Edits to a minibinder against a PCRF domain-containing protein

The target is a PCRF domain-containing protein from Nitrospirota.

Target sequence: MDNEDSNVRQLIGEITALVTALPPALERRAAEIEANGKDSDMVDKLMKGADVMRDSGHVYVTWARHYAGLSEGNTEDINEAEFSV

Starting binder: SDLIRMIRRSRRLIRRLMREVRRRVREAEEAEAAAEEDSRELEEVIFFLSIATSFLSNLEYLLSQLSN

Modelled complex:
């Protein structure tokens, strides 16, 4: 059954996965550019971007889980899914 | 290119989420005369939107750098 709350929760989950994957992807790209010995300014921007997104990503995921849990009151289900999430 | 695709997908999904959340905030603000407690939750959701806006700005900046 599709409804707006279910759609928002699904979007939050997809964004959480992407937000978690982005910092290491940015760092891998920076390492590739650094290995070629070019564009040290881009390497710096990517590494700083990864740090910013990692720190902000934890805040975002915490608020996103809280928002979804306030609608349903099922905060334990989110945590119980897996410790690694 | 895989990184650029990931950034574009993230931007699209965050924009969609923010649009749906903003719609709910507008509906709650129109009803706020009915409950003061809803206004505290609205402040938390508005703060969440500001965090998402910052993420979008960072994603657009990175996309601009990587595309050129």
């Amino acid at each position: 059954m599709d409804n707006e709350d279910s759609n928002v929760r699904q979007l939050i989950g997809e964004i959480t996965a992407l937000v978690t994957a982005l910092p290491p992807a940015l760092e891998r790209r920076a390492a590739e550019i650094e290995a070629n010995g070019k564009d040290s300014d881009m390497v710096d921007k990517l590494m700083k971007g990864a740090d910013v997104m990692r720190d902000s990503g934890h805040v975002y995921v915490t608020w996103a889980r809280h928002y979804a849990g306030l609608s349903e009151g099922n905060t334990e289900d989110i945590n119980e899914a897996e410790f690694s999430v | 290119s895989d990184l650029i695709r990931m950034i574009r997908r993230s931007r699209r999904l965050i924009r969609r989420l923010m649009r749906e959340v903003r719609r709910r905030v507008r509906e709650a603000e129109e009803a706020e005369a009915a409950a003061e407690e809803d206004s505290r939750e609205l402040e938390e959701v508005i703060f969440f939107l500001s965090i998402a806006t910052s993420f979008l700005s960072n994603l657009e900046y990175l996309l601009s750098q990587l595309s050129n």

Every structure and binding outcome here is a prediction, and none has been measured.

The first trial makes Ser10Lys/Leu13Phe in the binder's first helix. Ser10 only grazes the target's Leu18 and Leu22, while Leu13 rests on its Glu14 and Ile15. The pair comes out behind in the prediction, and the starting binder remains the working design. The variant has no reliable pose, but a charged lysine beside two leucines is a plausible liability.

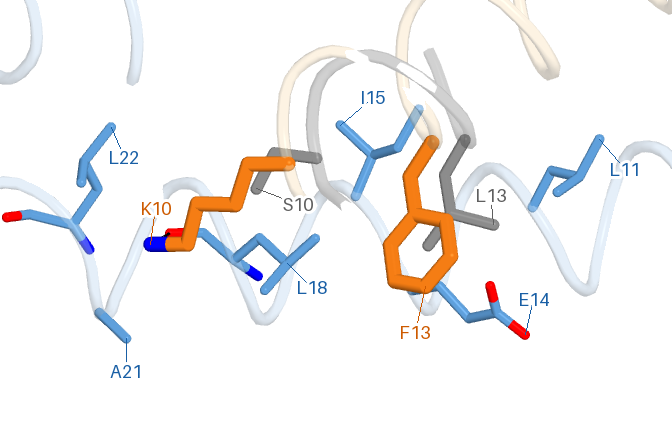
Ser10Lys/Leu13Phe near the target's Glu14, Ile15, Leu18 and Leu22, with old side chains gray, new ones orange and target residues blue. Each close-up shows one of several predicted models, with close polar atoms joined by dashes; a bond that most other predictions lack is treated as absent in the text.

Phe55Met, in the second helix, replaces a ring that packs against the target's Val19 and Ser56. It is predicted to weaken binding and is dropped. The complex is too uncertain to read, though a slim, flexible methionine may fill this space less well than a rigid ring.

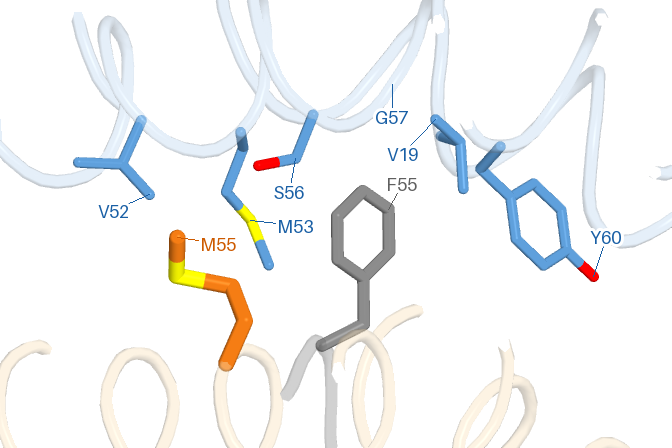
Phe55Met laid onto the earlier pose, with the target's Val19, Met53, Ser56 and Tyr60.

Ser10Leu/Tyr61Ser changes two lightly engaged residues, Ser10 near the target's Leu18 and Leu22, and Tyr61 brushing its Lys45. The prediction is about level, and neither edit is kept. Without a dependable pose, two neutral edits cannot be told from two that cancel.

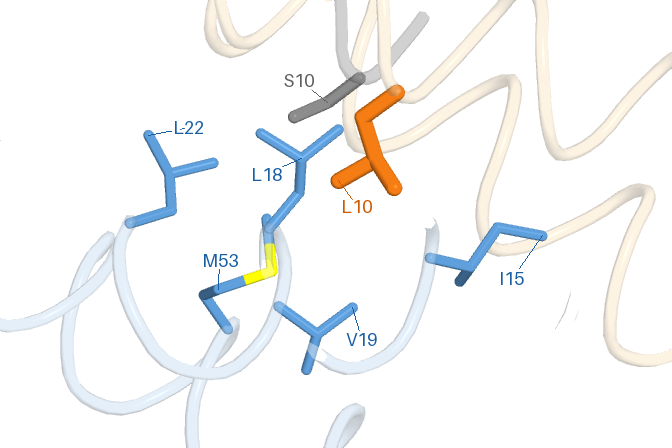
Ser10Leu beside the target's Ile15, Leu18, Val19 and Leu22.

In Arg16Ile/Ala52Phe, the outgoing arginine lies against the target's Leu11 and the alanine scarcely reaches its Tyr60. The pair is predicted to be harmless, and the working design stands. Added hydrophobic surface brings no evident gain here, and the placement is too doubtful to say why.

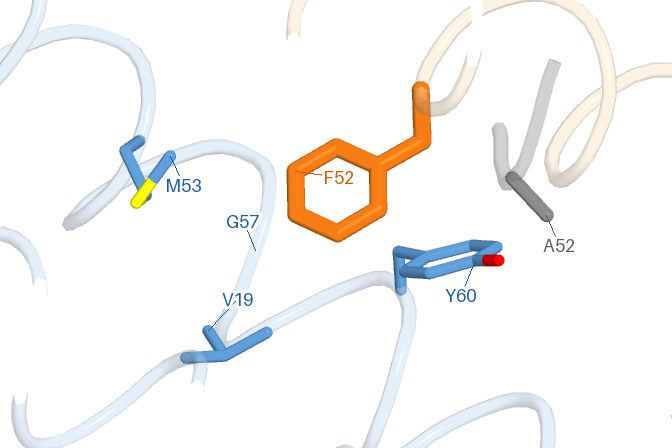
Ala52Phe with the target's Val19, Met53, Gly57 and Tyr60.

Phe48Leu/Ala52Leu alters neighbouring turns of the second helix. Phe48 sits against the target's Tyr60, Trp63 and Ala64, with Ala52 just at the edge of Tyr60. This variant comes out ahead in the prediction and becomes the working design. Both leucines pack on Tyr60, and the binder's Phe47 picks up the target's Val59. Spreading the bulk over two turns may seat the helix better, though neither edit can be credited alone.

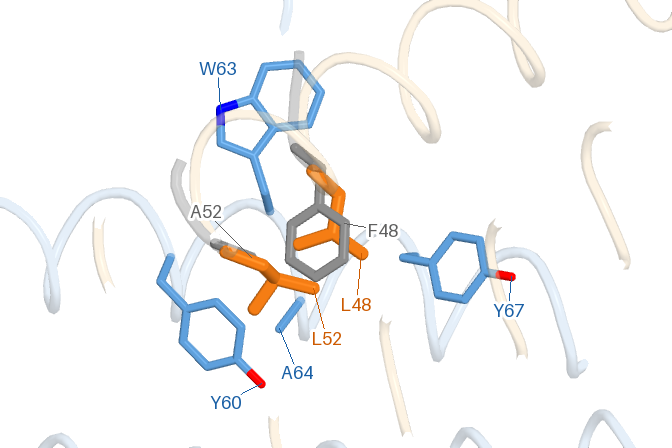
Phe48Leu/Ala52Leu against the target's Tyr60, Trp63, Ala64 and Tyr67.

Asn58Phe replaces a residue that now only skims the target's Val52. The edit is predicted to be harmful and is discarded. No trustworthy pose emerges, so crowding by the large ring is only a possible explanation.

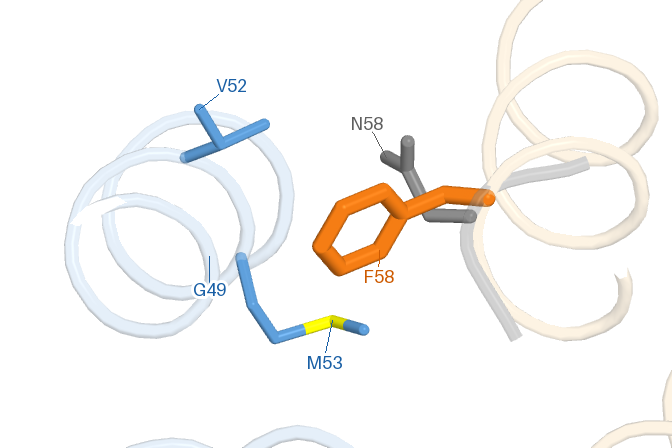
Asn58Phe near the target's Gly49, Val52 and Met53.

The next trial is Ser10Leu/Leu62Phe. In the working design, Ser10 contacts the target's Leu18 and Leu62 its Leu26. Predicted binding hardly moves, and the pair is left out. Leu10 spans the target's Ile15 and Leu18, and Phe62 adds Leu46 and Gly49 to Leu26. The binder's Glu41 gains a salt bridge to the target's Arg9 but also nears the like-charged Asp5, while the binder's Arg24 loses its hydrogen bond to the target's Tyr67. Gains and losses may offset each other.

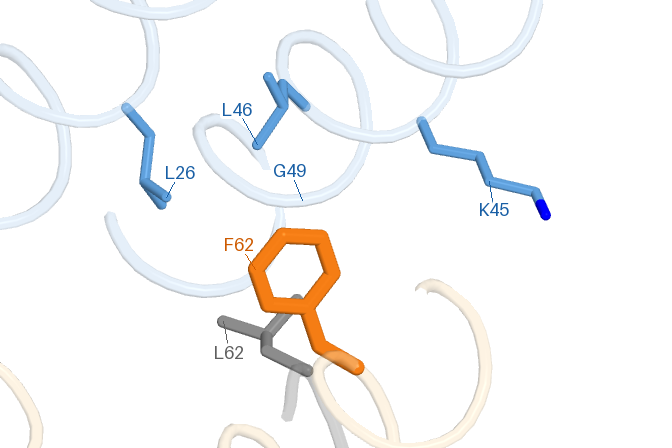
Leu62Phe with the old binder laid onto the new pose, beside the target's Leu26, Lys45, Leu46 and Gly49.

Arg24Asn removes an arginine that forms a salt bridge with the target's Asp5 and a hydrogen bond with its Tyr67. The edit is predicted to be harmless but is not adopted. Asparagine keeps the hydrogen bond and gives up the bridge, suggesting that this charge pair contributes little, as is common where water competes for the charges.

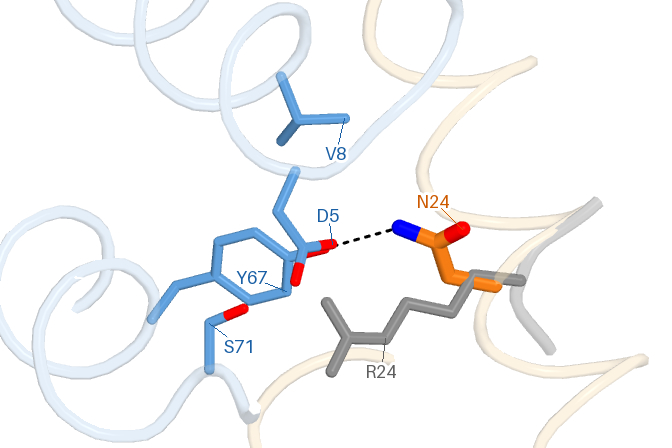
Arg24Asn with the target's Asp5, Val8, Tyr67 and Ser71.

Glu27Leu/Leu62Gln replaces a glutamate close to the target's like-charged Glu4 and a leucine packed on its Leu26. The variant falls behind in the prediction and is set aside. Its pose is unresolved, but a polar amide against Leu26 could cost more than is saved by relieving the repulsion. That would fit the tolerance of hydrophobic phenylalanine at position 62.

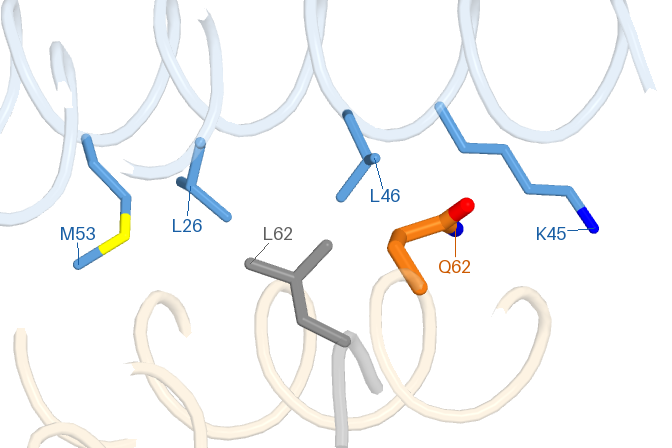
Leu62Gln laid onto the earlier pose, near the target's Leu26, Lys45, Leu46 and Met53.

Leu3Val/Ser10Leu changes Leu3, which lies on the target's Ala25, Leu26 and Arg29, and Ser10, which meets its Leu18. Together they are predicted to strengthen binding, and both enter the working design. Val3 keeps the same partners, while Leu10 covers the target's Ile15, Leu18 and Val19. The binder's Ile7 reaches the target's Leu22 and its Asn58 hydrogen-bonds to the target's Ser56, although some packing on Val59 and Tyr60 is lost. Filling the hydrophobic patch is an attractive explanation, but Ser10Leu brought no net gain with its earlier partners, so Val3 or the surrounding sequence may matter too.

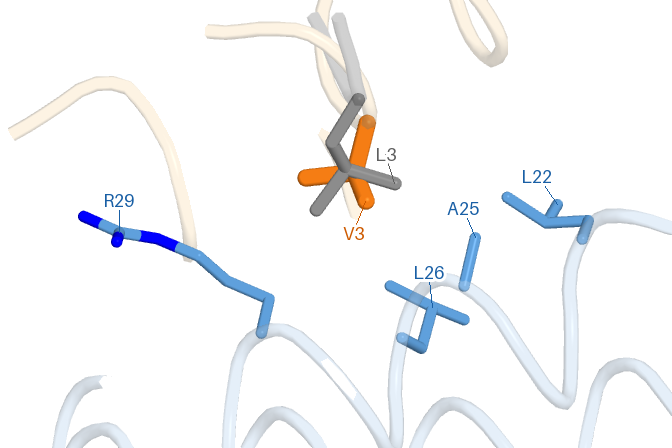
Leu3Val against the target's Leu22, Ala25, Leu26 and Arg29.

Ala33Gly lies in the loop between the binder's helices, where alanine has no lasting contact with the target. It is predicted to be helpful and is carried forward. Glycine makes no steady contact either, so the interface does not explain the result. Its greater backbone freedom might ease the turn.

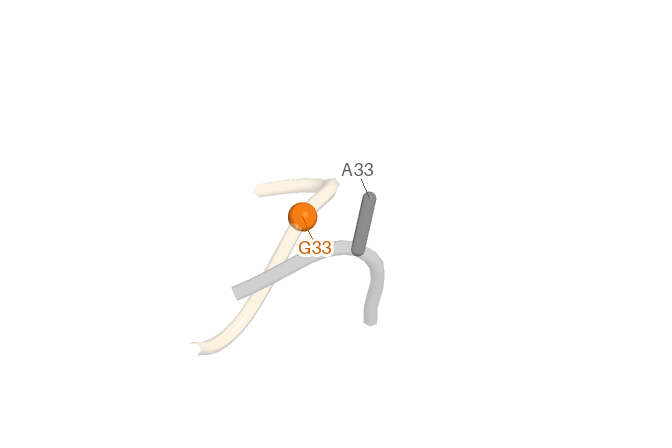
Ala33Gly, with no target residue close enough to be drawn.

With Leu13Tyr/Asn58Leu, the residues replaced are Leu13, on the target's Glu14 and Ile15, and Asn58, which packs on its Val52 and Met53 and hydrogen-bonds to Ser56. The prediction is essentially unchanged, and so is the working design. Tyr13 extends to the target's Leu11 and Leu18, but the salt bridge from the binder's Arg9 to Glu14 disappears. Leu58 keeps the packing without the hydrogen bond. Extra surface seems to be traded for polar contacts. A ring can evidently fit at position 13, which casts more suspicion on the lysine in the first trial.

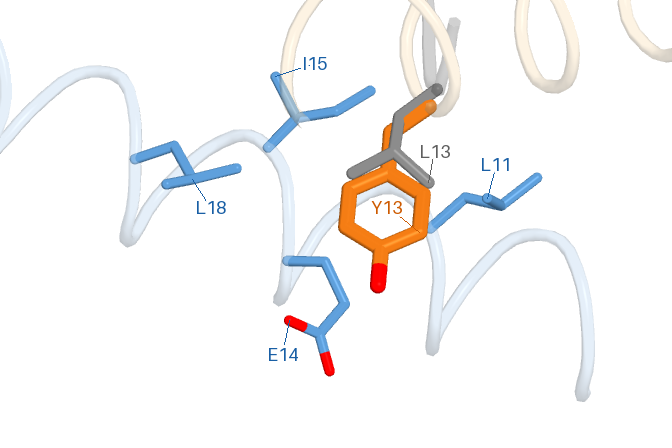
Leu13Tyr beside the target's Leu11, Glu14, Ile15 and Leu18.

Arg24His/Leu59Ile takes away the arginine that engages the target's Asp5 and Tyr67, and a leucine resting on its Met53. The pair comes out about even in the prediction and is not retained. The pose shifts, leaving both new side chains only glancing contacts. The binder gains packing on the target's Trp63 and Tyr67 while losing some on Val19, Val59 and Tyr60, so the shift may simply exchange comparable contacts.

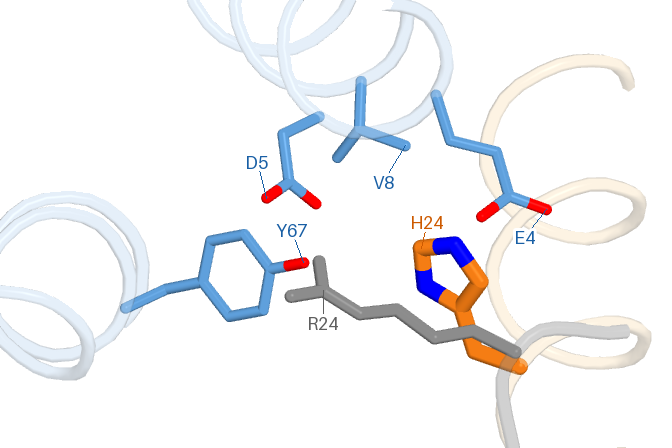
Arg24His near the target's Glu4, Asp5, Val8 and Tyr67.

Arg23Phe/Gln65Met replaces an arginine salt-bridged to the target's Glu4 and a glutamine lying against its Lys45. The predicted effect is neutral, and the working design stays. Phe23 hardly meets Glu4, whereas Met65 spreads over the target's Met42, Lys45 and Leu46. The binder's Asn58 also loses its hold on the target's Val52 and Ser56. Better hydrophobic cover may just balance these losses.

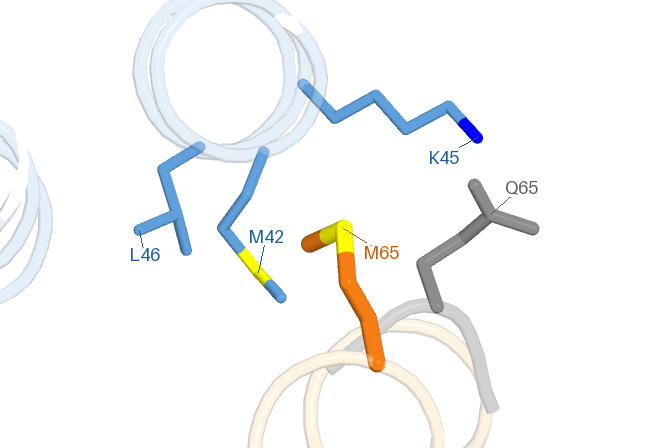
Gln65Met with the target's Met42, Lys45 and Leu46.

Glu43Ala/Ile51Leu changes two residues of the second helix. Glu43 has no persistent target contact, and Ile51 packs against the target's Val59, Tyr60 and Trp63. The variant comes out far ahead in the prediction and becomes the working design. Ala43 stays clear of the target and Leu51 keeps the same partners. Elsewhere, the binder's Leu17 gains the target's Val8, and its Glu41 forms a salt bridge with the target's Arg9 and a hydrogen bond with Tyr67. Leucine may fit the aromatic surface better than beta-branched isoleucine, and both substitutions generally favor a helix, but their shares cannot be separated.

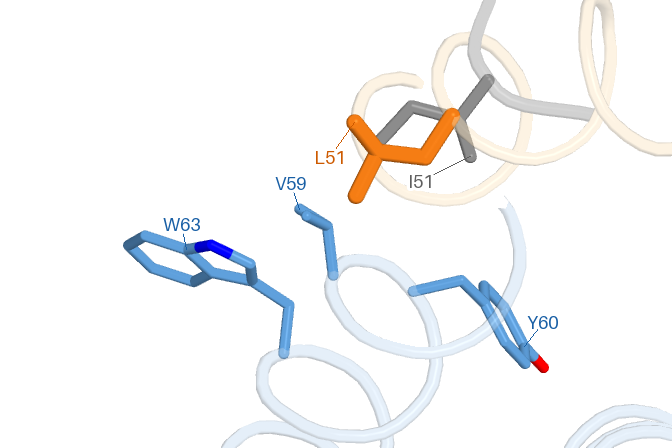
Ile51Leu against the target's Val59, Tyr60 and Trp63.

Leu10Asn replaces the leucine covering the target's Ile15, Leu18 and Val19. It is predicted to weaken binding greatly and is rejected. Asn10 retains only Leu18, and the binder's Glu41 loses its links to the target's Arg9 and Tyr67. Because this edit stands alone, it shows that the prediction depends strongly on position 10, probably because a polar amide covers this hydrophobic patch poorly.

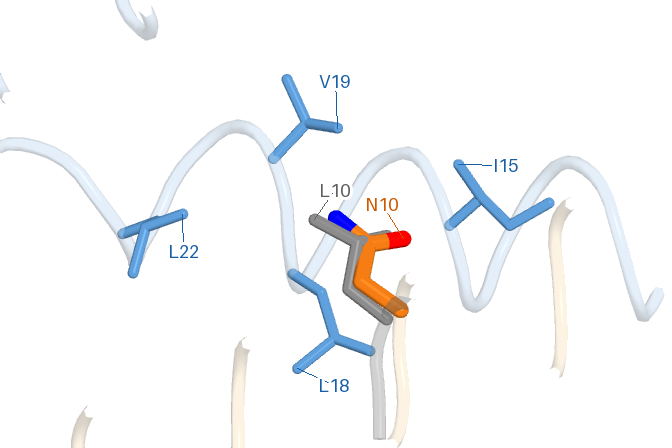
Leu10Asn with the target's Ile15, Leu18, Val19 and Leu22.

The best design overall carries Leu3Val/Ser10Leu/Ala33Gly/Glu43Ala/Phe48Leu/Ile51Leu/Ala52Leu. It comes out far ahead of the start in the prediction, with a confidently modelled interface.

Final binder: SDVIRMIRRLRRLIRRLMREVRRRVREAEEAEGAAEEDSRELAEVIFLLSLLTSFLSNLEYLLSQLSN

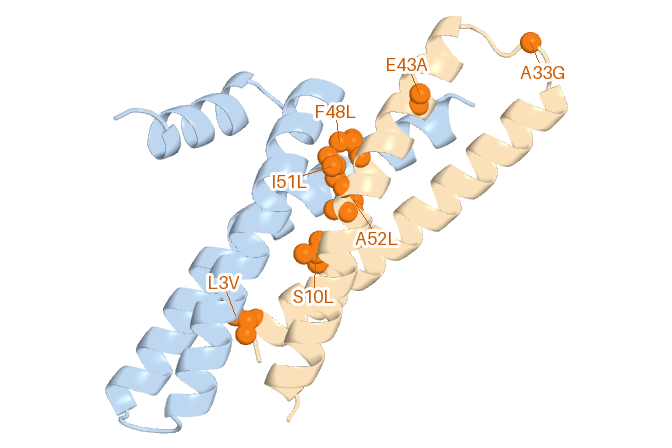
The whole final complex, with the target pale blue, the binder pale orange and side chains that differ from the start as orange spheres.

The predictions favor two helices presenting mostly aliphatic side chains to this target. On the binder's first helix, the clearest preference is for leucine at position 10, over the target's Ile15, Leu18 and Val19. The binder's Val3, Met6 and Ile7 cover the target from Ala21 to Arg29, and its Leu13, Ile14 and Leu17 gather around the target's Ile15. On the second helix, the favored combination has leucines at 48, 51 and 52 against the target's Tyr60 and its neighbours, phenylalanine at 55 by Val19 and Ser56, and a hydrophobic residue at 62 against Leu26.

Among polar contacts, the binder's Glu41 pairing with the target's Arg9 and Tyr67 accompanies the best prediction, whereas the salt bridge from the binder's Arg24 looks dispensable. Away from the interface, glycine is favored at loop position 33. The predictions argue against asparagine at 10, methionine at 55 and phenylalanine at 58, and more tentatively, since they came in pairs, against lysine at 10 and glutamine at 62.